# Changing a minibinder against ribosomal protein eL14

The target is large ribosomal subunit protein eL14 from Sulfolobus acidocaldarius.

Target sequence: MPAIEIGRICVKTRGREAGKKCVIVDIIDSNFVLVTGPKEINGVKRRRVNILHIEPTDKKVEINKGATDQEVKQAIEQSGLTDFIKEAVKPKIPVI

Starting minibinder: HPPDFYKMSVEEILEYLKNASMDELAEALFILYESPLYNEYAKEIEKLLKKKIGKKKFNKFLKLGEDYEQGIITAEQFRRKIAELLNQ

The two are predicted to dock like this:
């Protein structure tokens, strides 16, 4: 599994934004990270999120801790990952 | 307790929510919100919810969800506050 770390691109798995991607910009504590889409790219607001409500992808951007939404946008564009960030992932519905 | 929503079609889920008491609706919303099903069927669920509880309570529910996602309230508090909201 890819690591939960600054710059990691993750998929949100809960709530109204489930399936949308976000970038980790800060690790707040053992339970929460600060993420952003940023909003300008895919509508995902800069917000705290429970680590259990995200799933890391194998893609990462190069940013410093606490990067602004503009710095994150620039890093995404420089990495050629704009379309990847914009592409929502349809959540799997488990069959149990 | 609510049924296993993962085994139901969107139509079956909506019919359950339509006929639910406010306590049943609150528990169902919590379960759905914790699952991918809420986002999958968000348009349909939210349309039904606005009609059933009104726009004001619907917007308050959304705020509770945002607070929960941000860790301002716990899962237990989210579940309880949905029920409190719907029974006002």
């Amino acid at each position: 599994m890819p690591a939960i770390e600054i710059g990691r691109i993750c998929v949100k798995t809960r709530g109204r934004e489930a399936g949308k991607k976000c970038v980790i910009v800060d690790i707040i504590d053992s339970n929460f990270v600060l993420v952003t889409g940023p909003k300008e790219i895919n509508g995902v607001k800069r917000r705290r999120v429970n680590i259990l409500h995200i799933e890391p992808t194998d893609k990462k951007v190069e940013i410093n801790k606490g990067a602004t939404d503009q710095e994150v946008k620039q890093a995404i564009e420089q990495s050629g990952l704009t379309d990847f960030i914009k592409e929502a992932v349809k959540p799997k519905i488990p069959v149990i | 307790h609510p049924p296993d929503f993962y085994k139901m079609s969107v139509e079956e889920i909506l019919e359950y929510l339509k006929n639910a008491s406010m306590d049943e609706l609150a528990e169902a919303l919590f379960i759905l919100y914790e699952s991918p099903l809420y986002n999958e069927y968000a348009k349909e669920i939210e349309k039904l919810l606005k009609k059933k509880i009104g726009k004001k309570k619907f917007n308050k529910f959304l705020k509770l969800g945002e607070d929960y996602e941000q860790g301002i309230i716990t899962a237990e508090q989210f579940r309880r506050k949905i029920a409190e909201l719907l029974n006002q």

Nothing here is measured in a lab: every structure is computed, and every outcome is a prediction drawn from the modelled interface.

## E40→A

Checked in silico, E40→A looks like a wash. The model cannot place the starting design on the target with confidence, so there are no old contacts to compare. The new alanine, in binder helix 3, rests against target P91, but this brings no clear gain, and the starting sequence remains the working design.

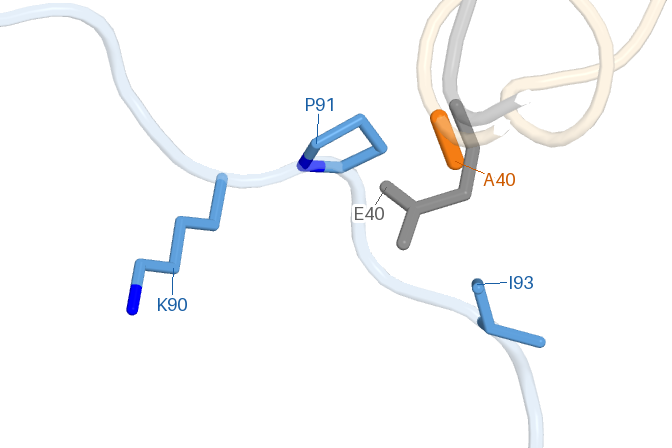
E40→A near target K90, P91 and I93, with the old side chain in gray, the new one in orange and target residues in blue. Dashes in these pictures mark polar contacts in a single prediction; a bond that most other predictions lack is treated as absent in the text.

## N39→G

If you make N39→G, predicted binding goes up sharply. Where the asparagine version has no reliable placement, G39 in helix 3 forms a backbone-to-backbone hydrogen bond with target G15. Glycine has no side chain and tolerates unusual backbone angles, either of which could let the main chains come close enough to pair. This mutant becomes the working design.

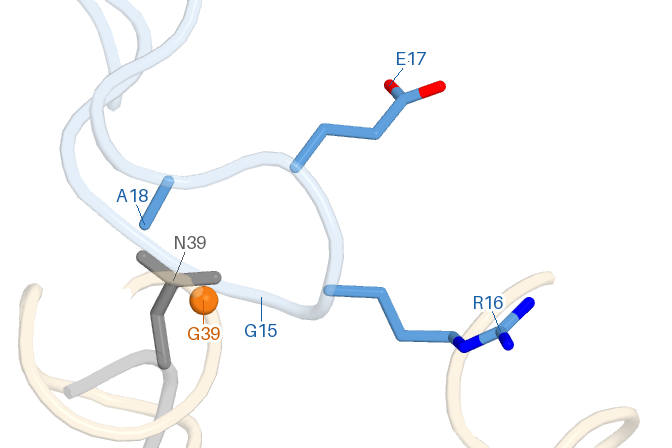
N39→G beside target G15, R16, E17 and A18.

## Y38→D

Our model estimates that Y38→D greatly diminishes binding. The helix 3 tyrosine lies against target R16, and with aspartate there the binder no longer docks convincingly. A negative charge might seem a natural partner for arginine, but this spot probably needs the broad surface of the ring. Y38 stays.

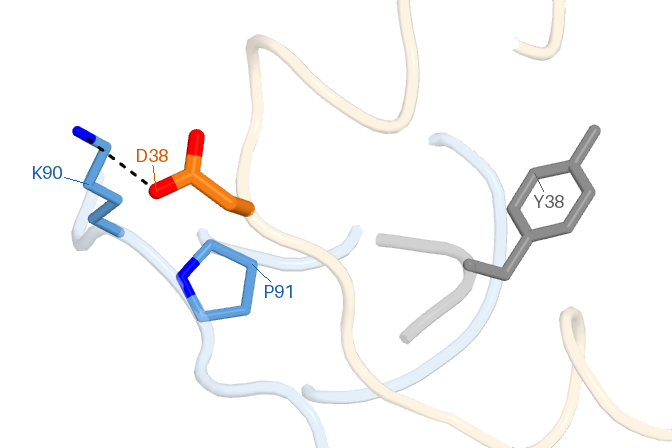
Y38→D, with the old binder laid onto the new pose and target K90 and P91 drawn.

## E66→D

E66→D appears to have no real effect on predicted binding. In helix 4, E66 both leans on target R47 and forms a salt bridge with it, while the shorter aspartate keeps only the bridge. Nearby, binder E69 loses its salt bridge with target K12 but also escapes the like charge of target E17. The working design keeps E66.

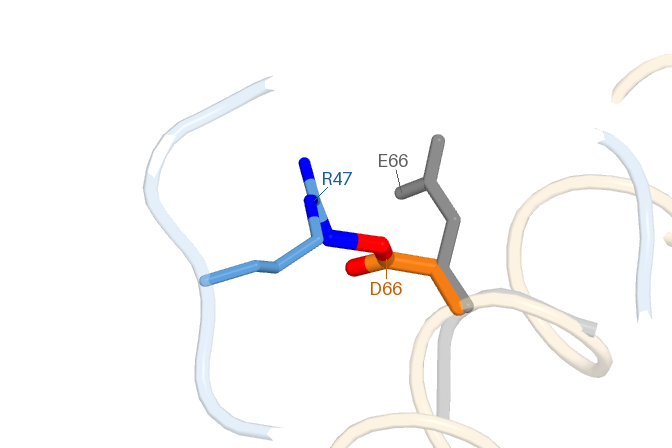
E66→D next to target R47.

## E66→Q

The E66→Q mutant is predicted to associate about as readily as the working design. Glutamine has the length of glutamate without the charge, so the salt bridge goes and the side chain only grazes target R47. That pairing seems to contribute little here, and the change is set aside.

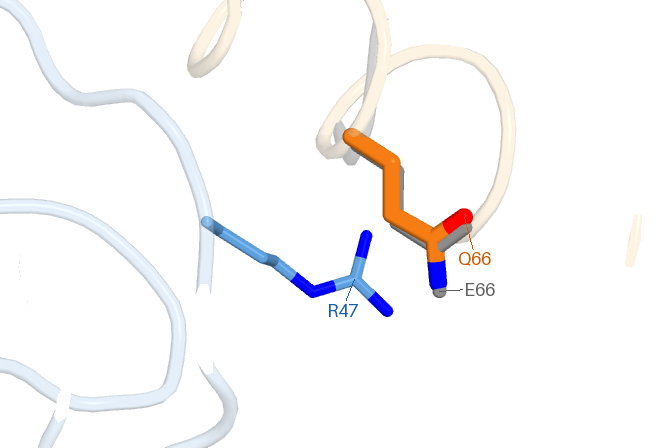
E66→Q next to target R47.

## L62→Y

In silico, L62→Y comes out about even. Like the leucine, this helix 4 tyrosine sits against target R16, and it adds a hydrogen bond to target K45. Elsewhere, binder Y33 gains a hydrogen bond to target R16, while salt bridges from binder E34 to target R14 and binder E69 to target K12 disappear. The gains and losses may cancel, and the tyrosine is not kept.

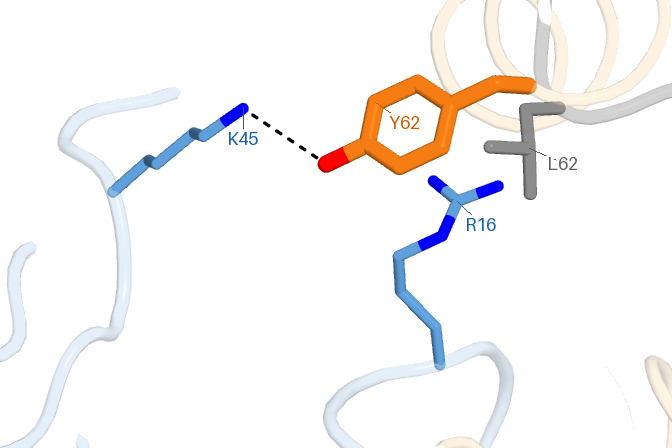
L62→Y with target R16 and K45.

## E34→Q

Make E34→Q, and predicted binding stays put. The helix 2 glutamate holds target R14 through a salt bridge and a backbone hydrogen bond. Glutamine still hydrogen-bonds to that arginine, and binder Y68 now does too, so a neutral polar partner seems sufficient. Binder E66 also picks up a salt bridge with target K45. The working design is unchanged.

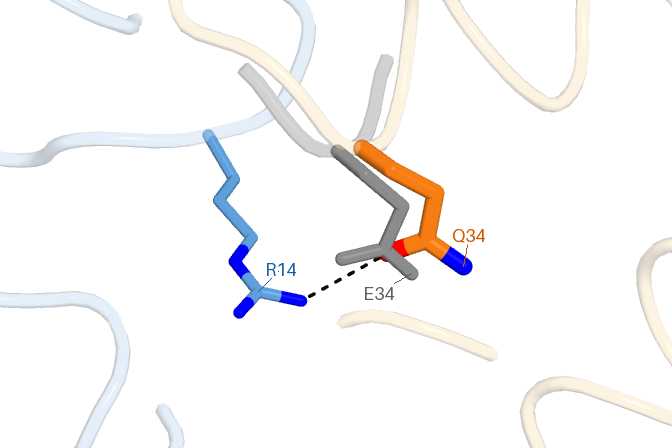
E34→Q beside target R14.

## L62→V

The model estimates that L62→V boosts binding. Valine nestles against target R16 just as leucine does, and binder E66 gains a salt bridge with target K45. A compact side chain may let helix 4 settle more comfortably, but the same bridge appears with E34→Q to no benefit, so the contacts do not fully explain the gain. V62 joins G39 in the working design.

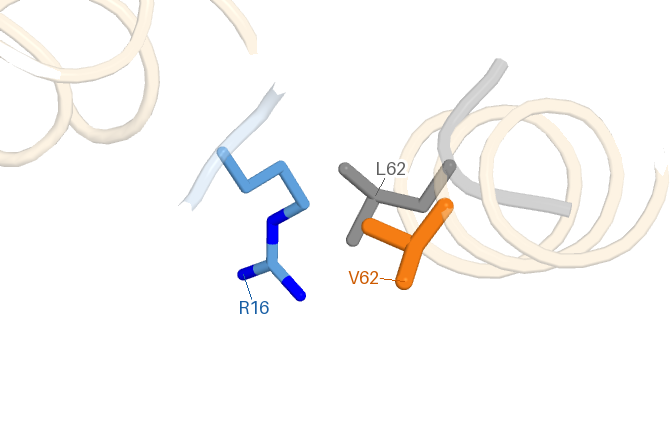
L62→V against target R16.

## E40→A with G39 and V62 in place

In this background, E40→A appears to leave predicted binding where it is. Both side chains touch target P91, suggesting that the carbons near the backbone supply what the proline needs. Binder L37 also comes to rest on that proline, while binder E66 lets go of target K45 and R47. E40 stays.

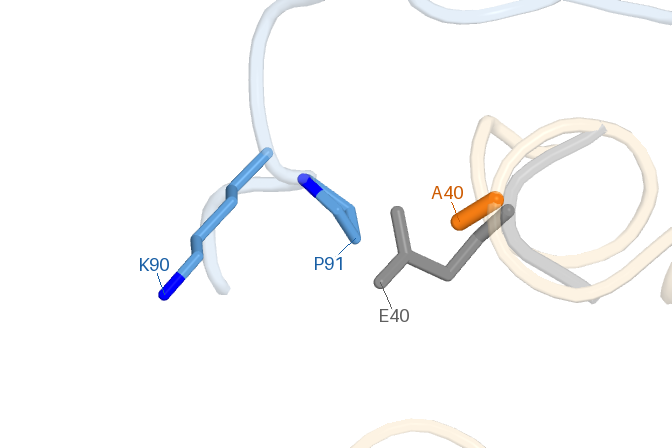
E40→A near target K90 and P91.

## E66→D with V62 in place

This E66→D mutant is expected to bind about as readily as the working design. E66 now bridges to both target K45 and R47, whereas aspartate reaches only the arginine and no longer packs against it. The position again seems forgiving, and the change is not carried forward.

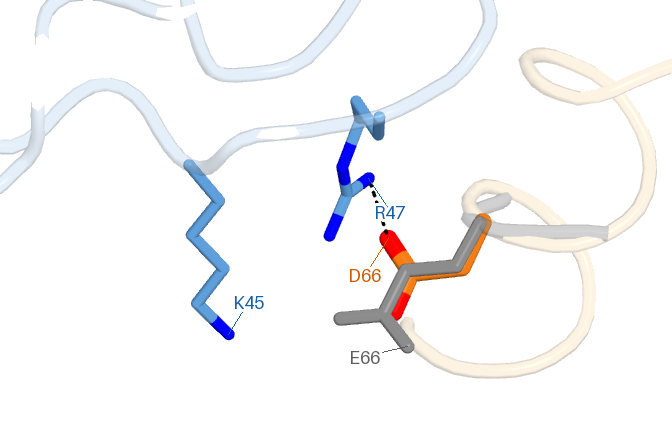
E66→D with target K45 and R47.

## E46→D

Run through the model, E46→D looks like a draw. The helix 3 glutamate forms a salt bridge with target R16, and aspartate preserves it despite being a carbon shorter. Either acid apparently has enough reach, and the working design retains E46.

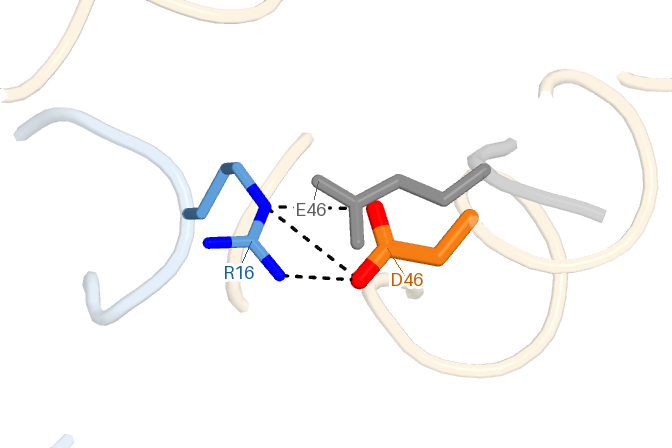
E46→D beside target R16.

## G71→Y

If you make G71→Y, predicted binding drops steeply. This loop glycine only brushes target F32, while tyrosine spreads over target F32, V49 and N50 and hydrogen-bonds to the backbone of N50. Contacts shift far away too, with binder Y6 moving from target P94 to I93 and binder S9 bonding to target I96.

The added contacts do not account for the loss. One possibility is that a large ring pushes the binder out of its preferred fit, and another is that the loop needs glycine's flexibility. G71 stays.

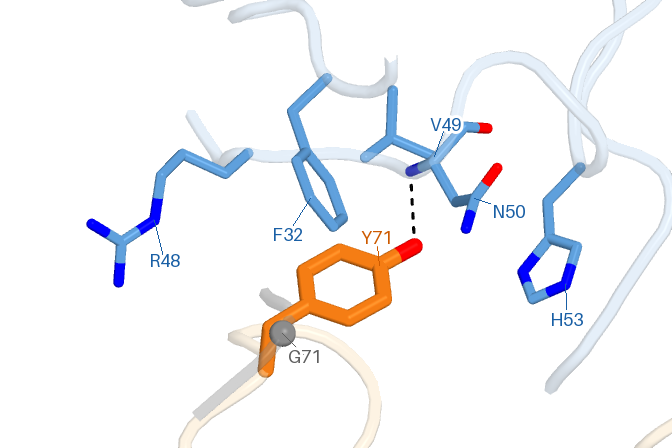
G71→Y among target F32, R48, V49, N50 and H53.

## Y68→L

By the model's estimate, Y68→L weakens binding. The helix 4 tyrosine rests on target H53, but leucine finds no lasting partner, and binder Q70 also loses its packing against target R47. An aromatic ring probably offers the histidine a reach and flat face that leucine lacks. The working design keeps Y68.

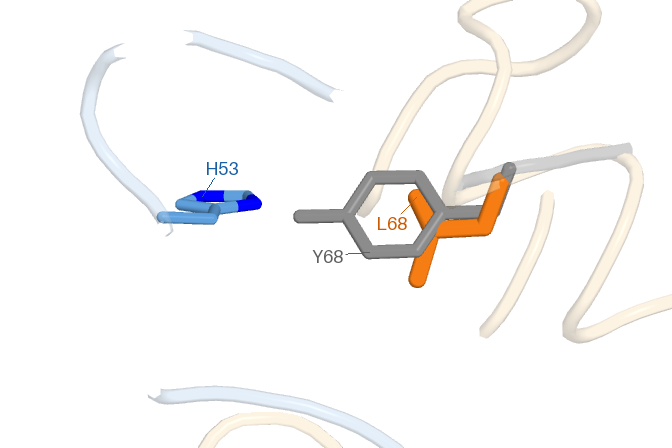
Y68→L near target H53.

## Y33→W

Y33→W appears to improve predicted binding. Both residues, in helix 2, make a main-chain hydrogen bond with target G15 and lie against target G15 and R16. The only added contact is neighbouring binder E34 packing against target R14. Tryptophan's larger ring may cover the same stretch of target loop more fully. W33 goes into the working design.

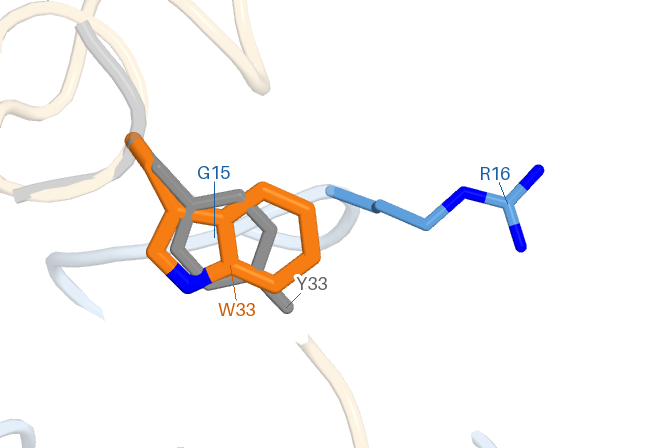
Y33→W against target G15 and R16.

## S35→H

The S35→H mutant is predicted to associate less readily than the working design. The serine sits in a binder loop, lightly touching target T13, R14, G15 and A18, and histidine keeps only the faint touch on T13. Binder Y6 and L37 gain contact with target I93, while binder E66 loses target K45. This rearrangement suggests that the ring fits poorly beside the target loop. S35 stays.

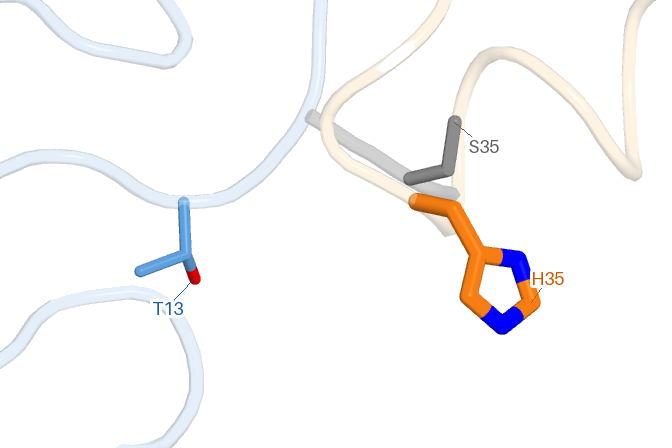
S35→H beside target T13.

## F58→Y

Checked computationally, F58→Y looks neutral. The helix 4 phenylalanine hardly reaches target R16, and tyrosine turns that into a hydrogen bond. Binder E40 also gains a salt bridge with target K90, but binder Y68 comes off target H53, which may offset the additions. The change is not kept.

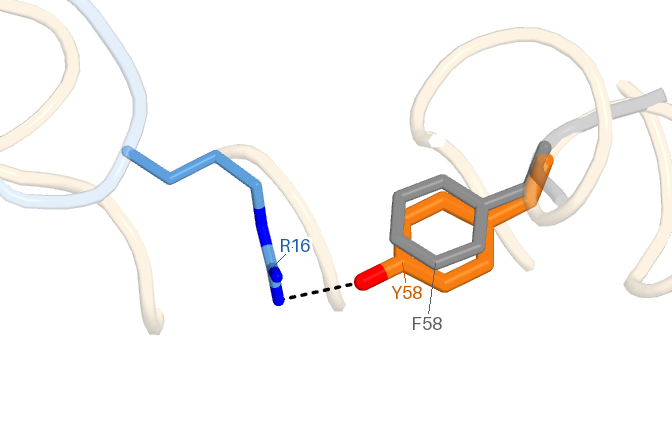
F58→Y next to target R16.

## Y33→W/N39→G/L62→V

The best design in the series carries Y33→W/N39→G/L62→V. It is predicted to bind far better than the start, and its interface is modelled with confidence.

Final sequence: HPPDFYKMSVEEILEYLKNASMDELAEALFILWESPLYGEYAKEIEKLLKKKIGKKKFNKFVKLGEDYEQGIITAEQFRRKIAELLNQ

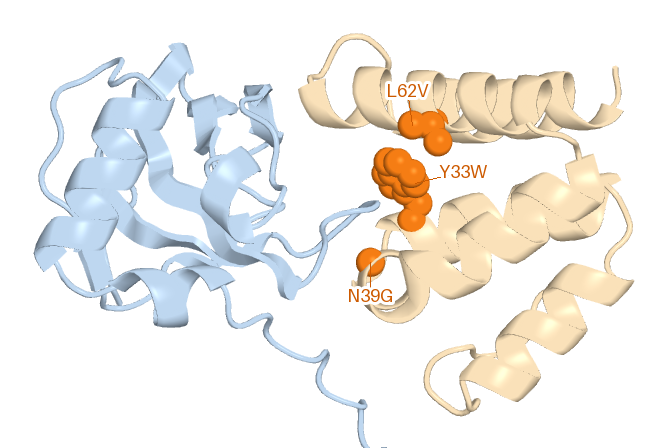
The whole final complex, with the target in pale blue, the binder in pale orange and the side chains that differ from the start as orange spheres.

## What eL14 wants from a binder

The predictions favor a close fit around the target loop at R14, G15 and R16. Binder positions 33 and 39 both pair with the backbone of target G15, with glycine strongly preferred to asparagine at 39 and tryptophan preferred to tyrosine at 33. Target R16 is surrounded by the binder's aromatic W33 and Y38, an acid of either length at 46, and position 62, where valine ranks above leucine and tyrosine. Farther along, the model favors a ring at binder position 68 to meet target H53.

Several charged positions look flexible. Binder position 34 can meet target R14 with glutamate or glutamine, 40 can touch target P91 with glutamate or alanine, and 66 accepts glutamate, aspartate or glutamine near target R47.

The predictions argue against swapping the binder's rings for aspartate at 38 or leucine at 68, and against putting bulky rings in place of its small loop residues S35 and G71. Extra contacts alone are a poor guide: tyrosines at binder positions 58, 62 and 71 all add hydrogen bonds, yet none improves predicted binding.